# Fitting a helical minibinder to a C-type lectin domain

The surface covered by this binder was a largely hydrophobic patch, made of a helical stretch and neighboring loops, with polar side chains scattered among its leucines and aromatic rings. It belongs to a C-type lectin domain-containing protein from Erpetoichthys calabaricus.

Target sequence: DILVTFLSFSSIIAVSFSANPPIVCDKANGWDNFGSSCYKVKDNTKTWLSSRRDCINEGGDLVSIESPSENQYVILVKLNFNLFNNSFLATSDVWTGLNDLEISNYFTWSSSDIVRFTYWDSGEPNNHNGENCVEMGITANGSSYWNDLNCDAMRDWICQIPKETWLR

Starting minibinder, 63 residues: MREMSKAQVRRYLKKMANAKNEEEAEELLREIEDDPDGPGSQIKEMLIQIVRNLMEIFREERQ

Computed backbone of the complex, before any changes:
Amino acid sequence: DILVTFLSFSSIIAVSFSANPPIVCDKANGWDNFGSSCYKVKDNTKTWLSSRRDCINEGGDLVSIESPSENQYVILVKLNFNLFNNSFLATSDVWTGLNDLEISNYFTWSSSDIVRFTYWDSGEPNNHNGENCVEMGITANGSSYWNDLNCDAMRDWICQIPKETWLR
Amino acid sequence: MREMSKAQVRRYLKKMANAKNEEEAEELLREIEDDPDGPGSQIKEMLIQIVRNLMEIFREERQ
């Protein structure tokens, strides 16, 4: 999309976009780029709510996953983090933003993005006794799956910030 | 023969993250398989499996 030709005031902004370097994630502080978002792994395990609170404090929310390619990217971000911490071959579980806290069995992203992709493990979701929050499990062989889980479980998590929000 | 370094592994993970379709993933799989570093390593085998999973995801998107 050629930005410099669209709007008068937005053309000034669009010229700025065209003349400025591409929007980049803050890699020095652990943010990695995919598509229009930046992602950061957090490894100080917390409940789902505390994890979400942390992401909101960073200016984003827990990760939302809207395509198979994004699902794979989130896996790769966690594996790269694990490599740096000498745990590449370990199983790993991370909180996502998916939950049914407002209406049981009606899963939505905490970011309010529309749910257009899911990657449930076989037989999931199976809302057993208050399992309202969704984790992504990553096995030692790099396979992944989504599982609903009690929101009080302690997991690592991944925050997501849209690049547009990052600038703002 | 050398063991696969963390830097090599990171480069492969980045290439996986940038792959846009099954054909690019298949090329990456061959590159990893043909890499003389890390023969028989658990890390290399895991990288190969990750790319195969990526290829399967792209196949499913075509359906």

The binder met this patch with two helices. Helix 1 ran past target residues Y73, L76, N80 and L83, while helix 3 stretched from the target's F88, L89 and A140–G142 loop across L79 to Q72 and P68.

Each mutant was made from the working design, meaning the best design up to that point. All structures and binding effects described here were computed, and none was measured.

## I50P

Binder I50, in the middle of helix 3, rested against target L79. Replacing it with proline was predicted to be deleterious, and the mutant could not be placed reliably on the target. Proline lacks the backbone NH that a helix uses for hydrogen bonding, so it probably disturbed helix 3.

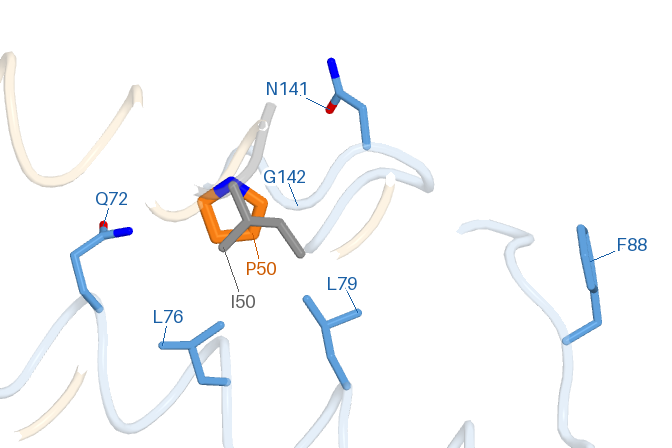
I50P near target L76, L79 and G142, with the old side chain in gray, the new one in orange and target residues in blue. In every panel, a dashed line is a polar contact in that particular model; the text follows the consensus of the predictions, so the two can differ.

## K6N

In helix 1, K6 leaned on target L83 and hydrogen-bonded to target N86. An asparagine here was predicted to be neutral, so the working design kept its lysine. The shorter side chain still reached L83 but lost the hydrogen bond, which suggests that this bond contributed little.

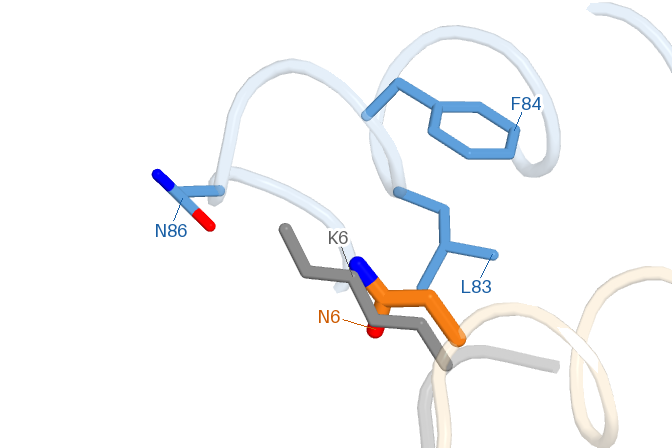
K6N beside target L83, F84 and N86.

## R10I

This mutant put isoleucine in place of R10, a helix 1 residue that only grazed target N80, L83 and F84. The substitution was predicted to be deleterious. No dependable pose emerged, but a branched, nonpolar side chain may have been a poor neighbor for the amide of N80.

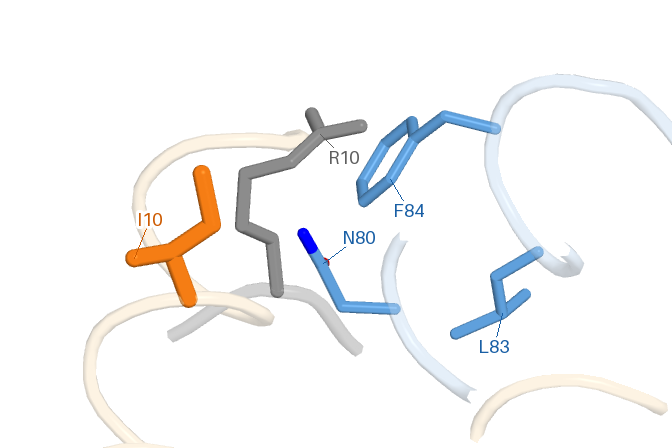
R10I with target N80, L83 and F84.

## Q42W

Q42 of helix 3, which lay against target L89, became tryptophan. The change was predicted to be deleterious, and it left the binding geometry uncertain. Although tryptophan often pairs well with leucine, its double ring may have been too bulky beside these loops.

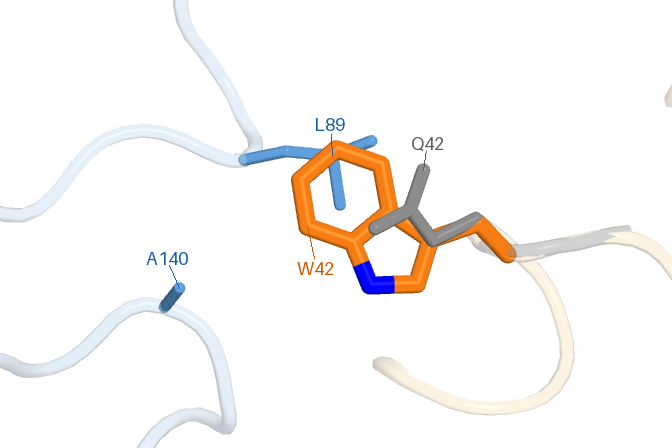
Q42W overlaid on the earlier design's pose, near target L89 and A140.

## L47Q

Binder L47, also in helix 3, made only marginal contact with target F88. Glutamine in its place was predicted to be deleterious, with no trustworthy complex to inspect. So light a contact hardly explains the loss, and the leucine may also have helped hold the binder's own helices together.

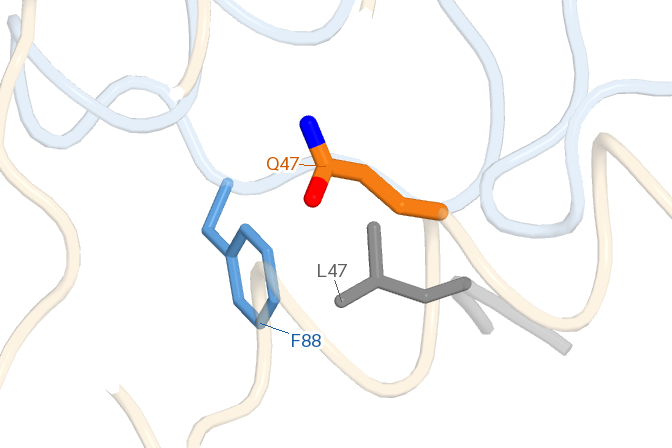
L47Q next to target F88.

## L13R

Arginine replaced L13, which sat midway along helix 1 against target N80. This was predicted to be strongly deleterious, and the binder's position could no longer be assigned with confidence. A likely cause was the cost of burying a long, charged side chain against a leucine-rich stretch of the target.

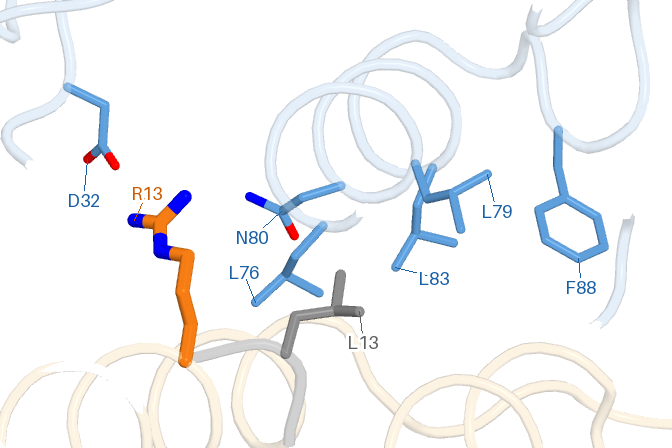
L13R among target L76, L79, N80, L83 and F88.

## L13N/M46I/E61L

Three binder positions changed together. L13 of helix 1 touched target N80. In helix 3, M46 nestled among target L79, F88, L89 and A140–G142, and E61 skimmed target P68 and S69.

The combination was predicted to be deleterious and gave no clear pose. Asparagine may have been too polar at position 13, or isoleucine too short and rigid to stand in for methionine, but the effects could not be separated.

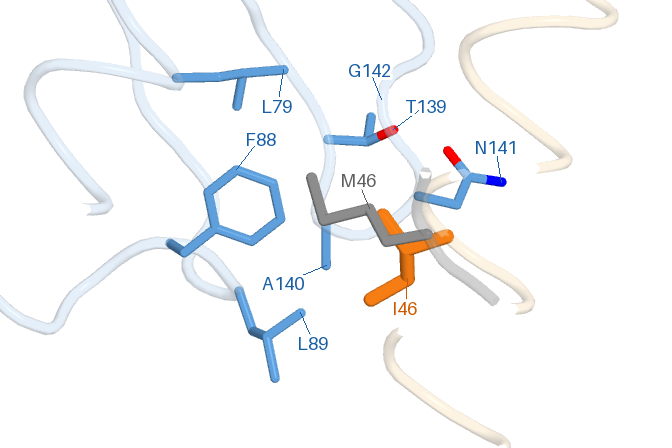
M46I overlaid on the earlier design's pose, amid target L79, F88, L89 and T139–G142.

## I57Y

Toward the end of helix 3, I57 contacted target P68 and Q72. Swapping it for tyrosine was predicted to be deleterious. The new contacts were unresolved, though the larger, flat ring may have fitted poorly where a compact aliphatic group had been.

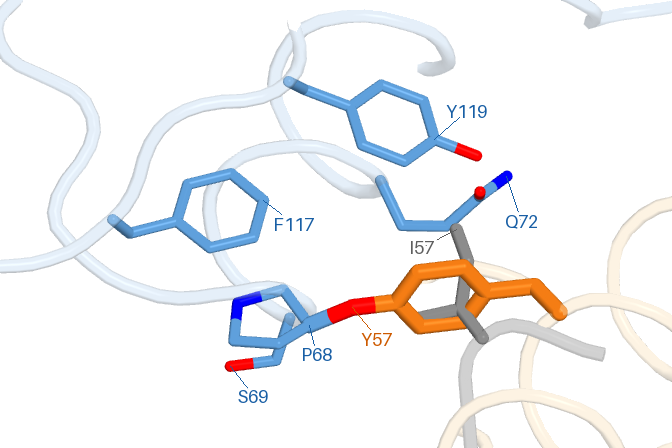
I57Y with target P68, S69, Q72, F117 and Y119.

## A17L/D34E/I43T

This mutant altered each binder helix. A17 in helix 1 touched target Y73, D34 in helix 2 had no consistent partner on the target, and I43 in helix 3 met target F88 and L89.

Together the substitutions were predicted to be neutral, and they were not carried forward. L17 reached target L76 as well as Y73, T43 kept F88 but lost L89, and E34 still made no lasting contact. A gain and a loss may have cancelled, or each may have mattered little.

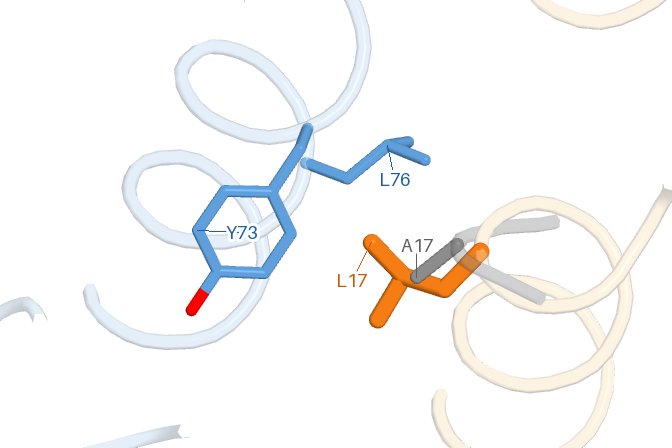
A17L beside target Y73 and L76.

## R10Q

Here R10 of helix 1, with its glancing contacts to target N80, L83 and F84, became glutamine. The substitution was predicted to be beneficial and entered the working design.

Q10 formed a hydrogen bond to target N80 and settled against F84. Glutamine seemed to have a suitable length to bring its amide to N80 while lying alongside the aromatic ring. That would fit the other residues seen here, since arginine is longer and isoleucine has no side-chain group that can hydrogen-bond.

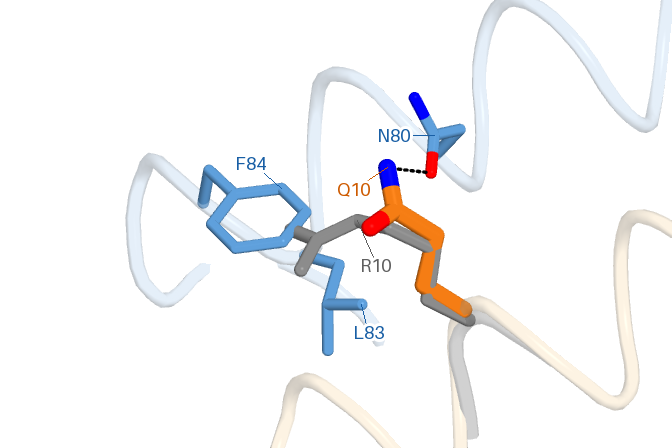
R10Q with target N80, L83 and F84.

## I57Y alongside Q10

Tyrosine again replaced I57, which still lay against target P68 and Q72 in the new working design. Once more it was predicted to be deleterious, and no reliable pose was found. The same result in two backgrounds pointed to a local mismatch at this end of helix 3.

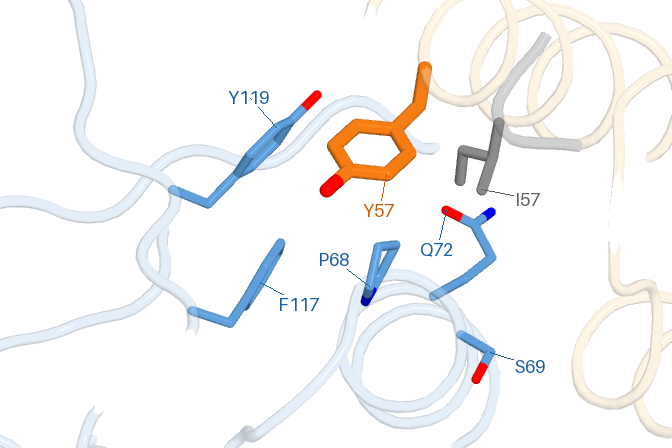
I57Y near target P68, S69 and Q72.

## A17Q/I50W

A17 of helix 1 faced target Y73, while I50 of helix 3 now touched target L79 and G142. Enlarging them to glutamine and tryptophan was predicted to be deleterious, leaving the complex ill defined. Tryptophan may have crowded the center of the interface, although a polar residue at position 17 could also have contributed.

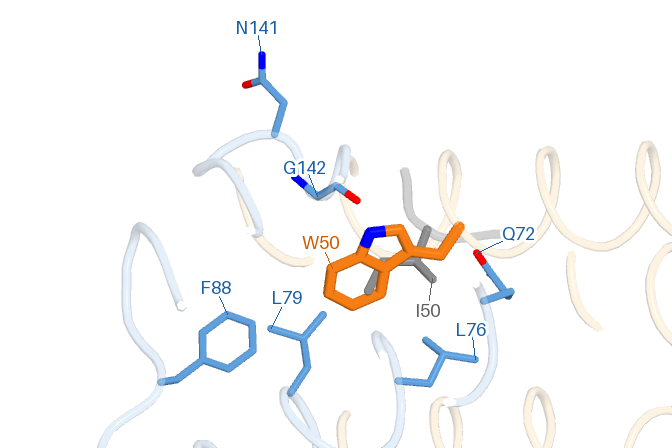
I50W among target Q72, L76, L79 and G142.

## K6L/M46L/I57L

Leucine was placed at three binder sites. K6 in helix 1 contacted target L83 and F84 and hydrogen-bonded to N86. In helix 3, M46 lay among target L79, F88, L89, A140 and N141, and I57 met target P68 and Q72.

The mutant was predicted to be strongly deleterious, with no credible placement on the target. Two of the swaps preserved hydrophobicity, so side-chain shape may have mattered, but the loss of the lysine could not be ruled out as a cause.

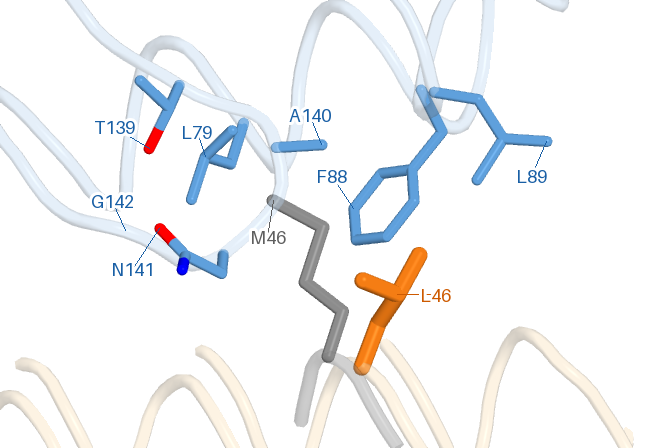
M46L surrounded by target L79, F88, L89 and T139–G142.

## L13W/Q49L/N53Y

In the working design, L13 of helix 1 touched target N80 and F88. On helix 3, Q49 rested on target N141, and N53 brushed target N141, G142 and S143.

Changing all three was predicted to be strongly deleterious. The resulting contacts could not be trusted and no single substitution could be blamed, but two new aromatic rings may have kept the helices from seating.

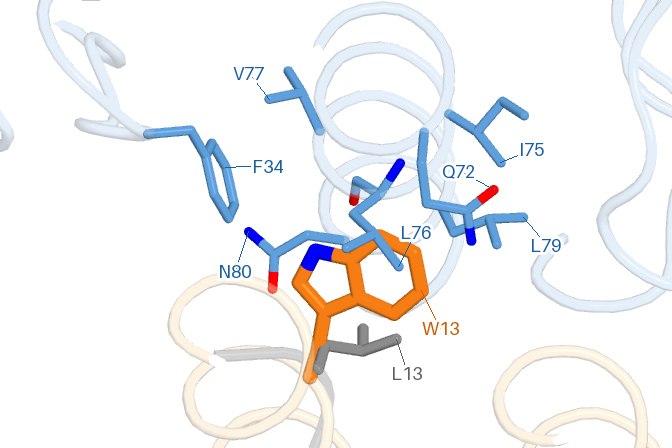
L13W overlaid on the earlier design's pose, near target I75, L76, L79 and N80.

## V9L/Q42W/M46V

V9 in helix 1 contacted target L83 and F88. In helix 3, Q42 touched target L89, and M46 bridged target L79 and the two loops. This set of substitutions was predicted to be deleterious and produced no convincing pose. Q42W had already been unfavorable alone, and valine probably lacked methionine's reach, so the result said little about V9L.

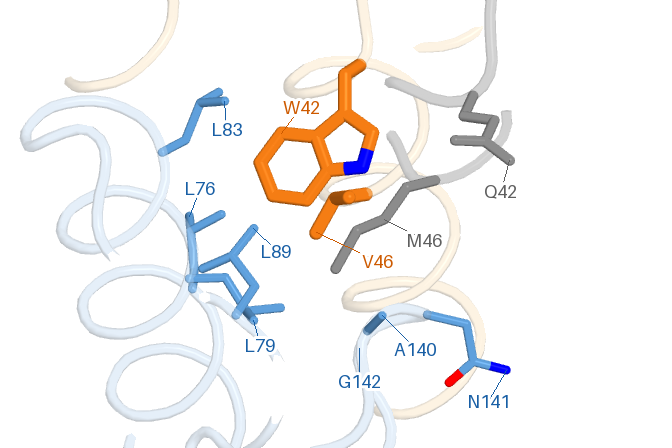
M46V and Q42W with target L79, L89 and A140–G142.

## K6Y/Q10M

Both substitutions fell in helix 1, where K6 touched target L83, F84 and N86, and Q10 hydrogen-bonded to target N80 beside F84. The pair was predicted to be deleterious, and its binding mode was unclear. Methionine resembles glutamine in size but lacks the amide, so losing the bond to N80 was a plausible cause, though the tyrosine may have shared the blame.

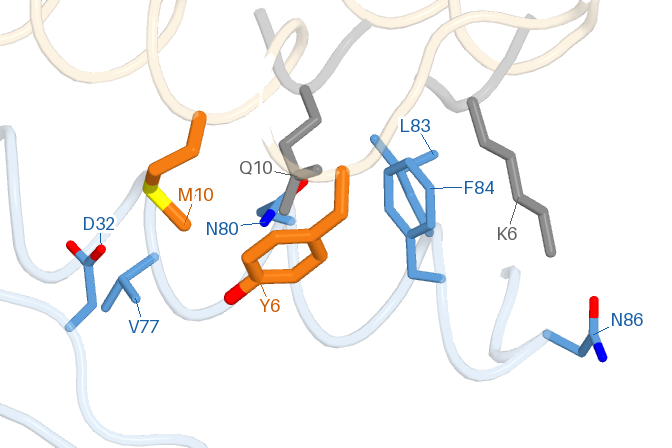
Q10M and K6Y near target N80, L83, F84 and N86.

## V9I/I43T

V9 of helix 1 and I43 of helix 3 both touched target F88, with V9 also meeting target L83. Replacing them with isoleucine and threonine was predicted to be beneficial, and both joined Q10 in the working design.

The new side chains kept the same partners, while farther along helix 3 the backbone of I50 gained a hydrogen bond to target Q72. A larger residue on one helix and a smaller one on the other may have let the binder settle differently around F88. Neither substitution was tested alone, and I43T had earlier been part of a neutral mutant, so the credit went to the pair.

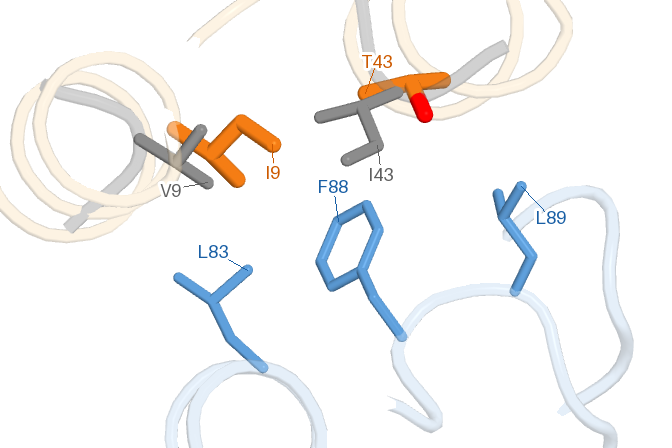
V9I and I43T with target L83, F88 and L89.

## Q49N/I50L/L54Q

These substitutions clustered in helix 3. Q49 now barely reached target N141, I50 lay against target L79 and G142 with its backbone bonded to Q72, and L54 made only faint contact with target Q72.

The trio was predicted to be strongly beneficial and was carried forward. L50 kept the isoleucine's contacts and added target L76, while N49 and Q54 remained peripheral. Elsewhere, binder I57 picked up target S69, and binder K6 lost its hydrogen bond to target N86.

Leucine branches farther from the backbone than isoleucine and is better suited to helices, so it may have fitted more closely against the target's leucines. Its share of the gain, however, could not be separated from those of the other two substitutions.

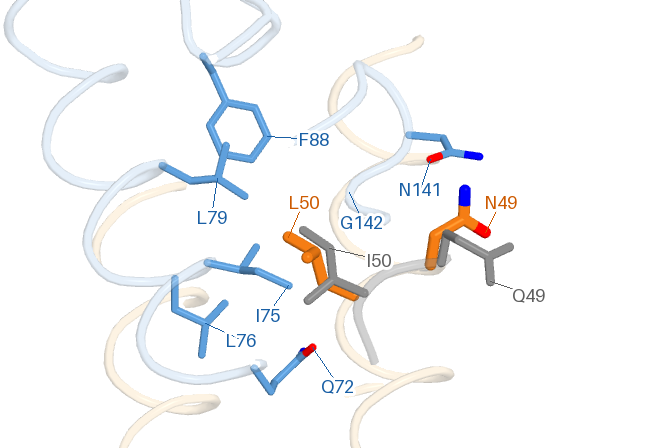
I50L and Q49N among target Q72, L76, L79, N141 and G142.

## The design with V9I/R10Q/I43T/Q49N/I50L/L54Q

The best design overall carried these six substitutions. It had a confidently modelled interface and was predicted to bind far better than the starting minibinder.

Final sequence: MREMSKAQIQRYLKKMANAKNEEEAEELLREIEDDPDGPGSQTKEMLINLVRNQMEIFREERQ

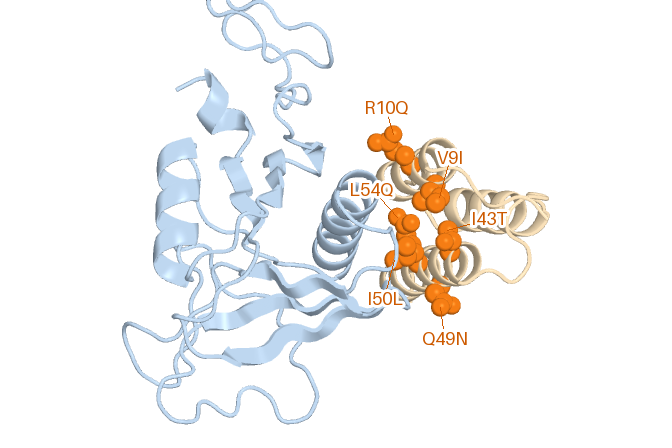
The whole final complex, with the target in pale blue, the binder in pale orange and the side chains that differ from the start as orange spheres.

## What this target wants from a binder

The predictions favored a center of medium-sized hydrophobic side chains. Binder M46 reached among target L79, F88, L89 and A140–G142, and binder L50 covered target L76 and L79. The binder's I9, L13 and L47 gathered around target F88, together with the smaller T43. Several of these residues were only changed in groups, so their individual requirements remained inferences.

Around that center, the favored design made well-placed polar contacts. The clearest preference was for glutamine at binder position 10, hydrogen-bonded to target N80. Along helix 3, the backbone of L50 bonded to target Q72 and E61 to target S69, with the compact I57 lying against target P68 between them. The bond from binder K6 to target N86 appeared dispensable.

The predictions argued against proline at binder position 50, arginine at 13, glutamine at 47 and isoleucine at 10. Every mutant that replaced M46 or introduced an aromatic ring was also predicted to be deleterious, although only the rings at 42 and 57 were tested alone. On this surface, the predictions favored modest adjustments of shape and hydrogen bonding over added bulk.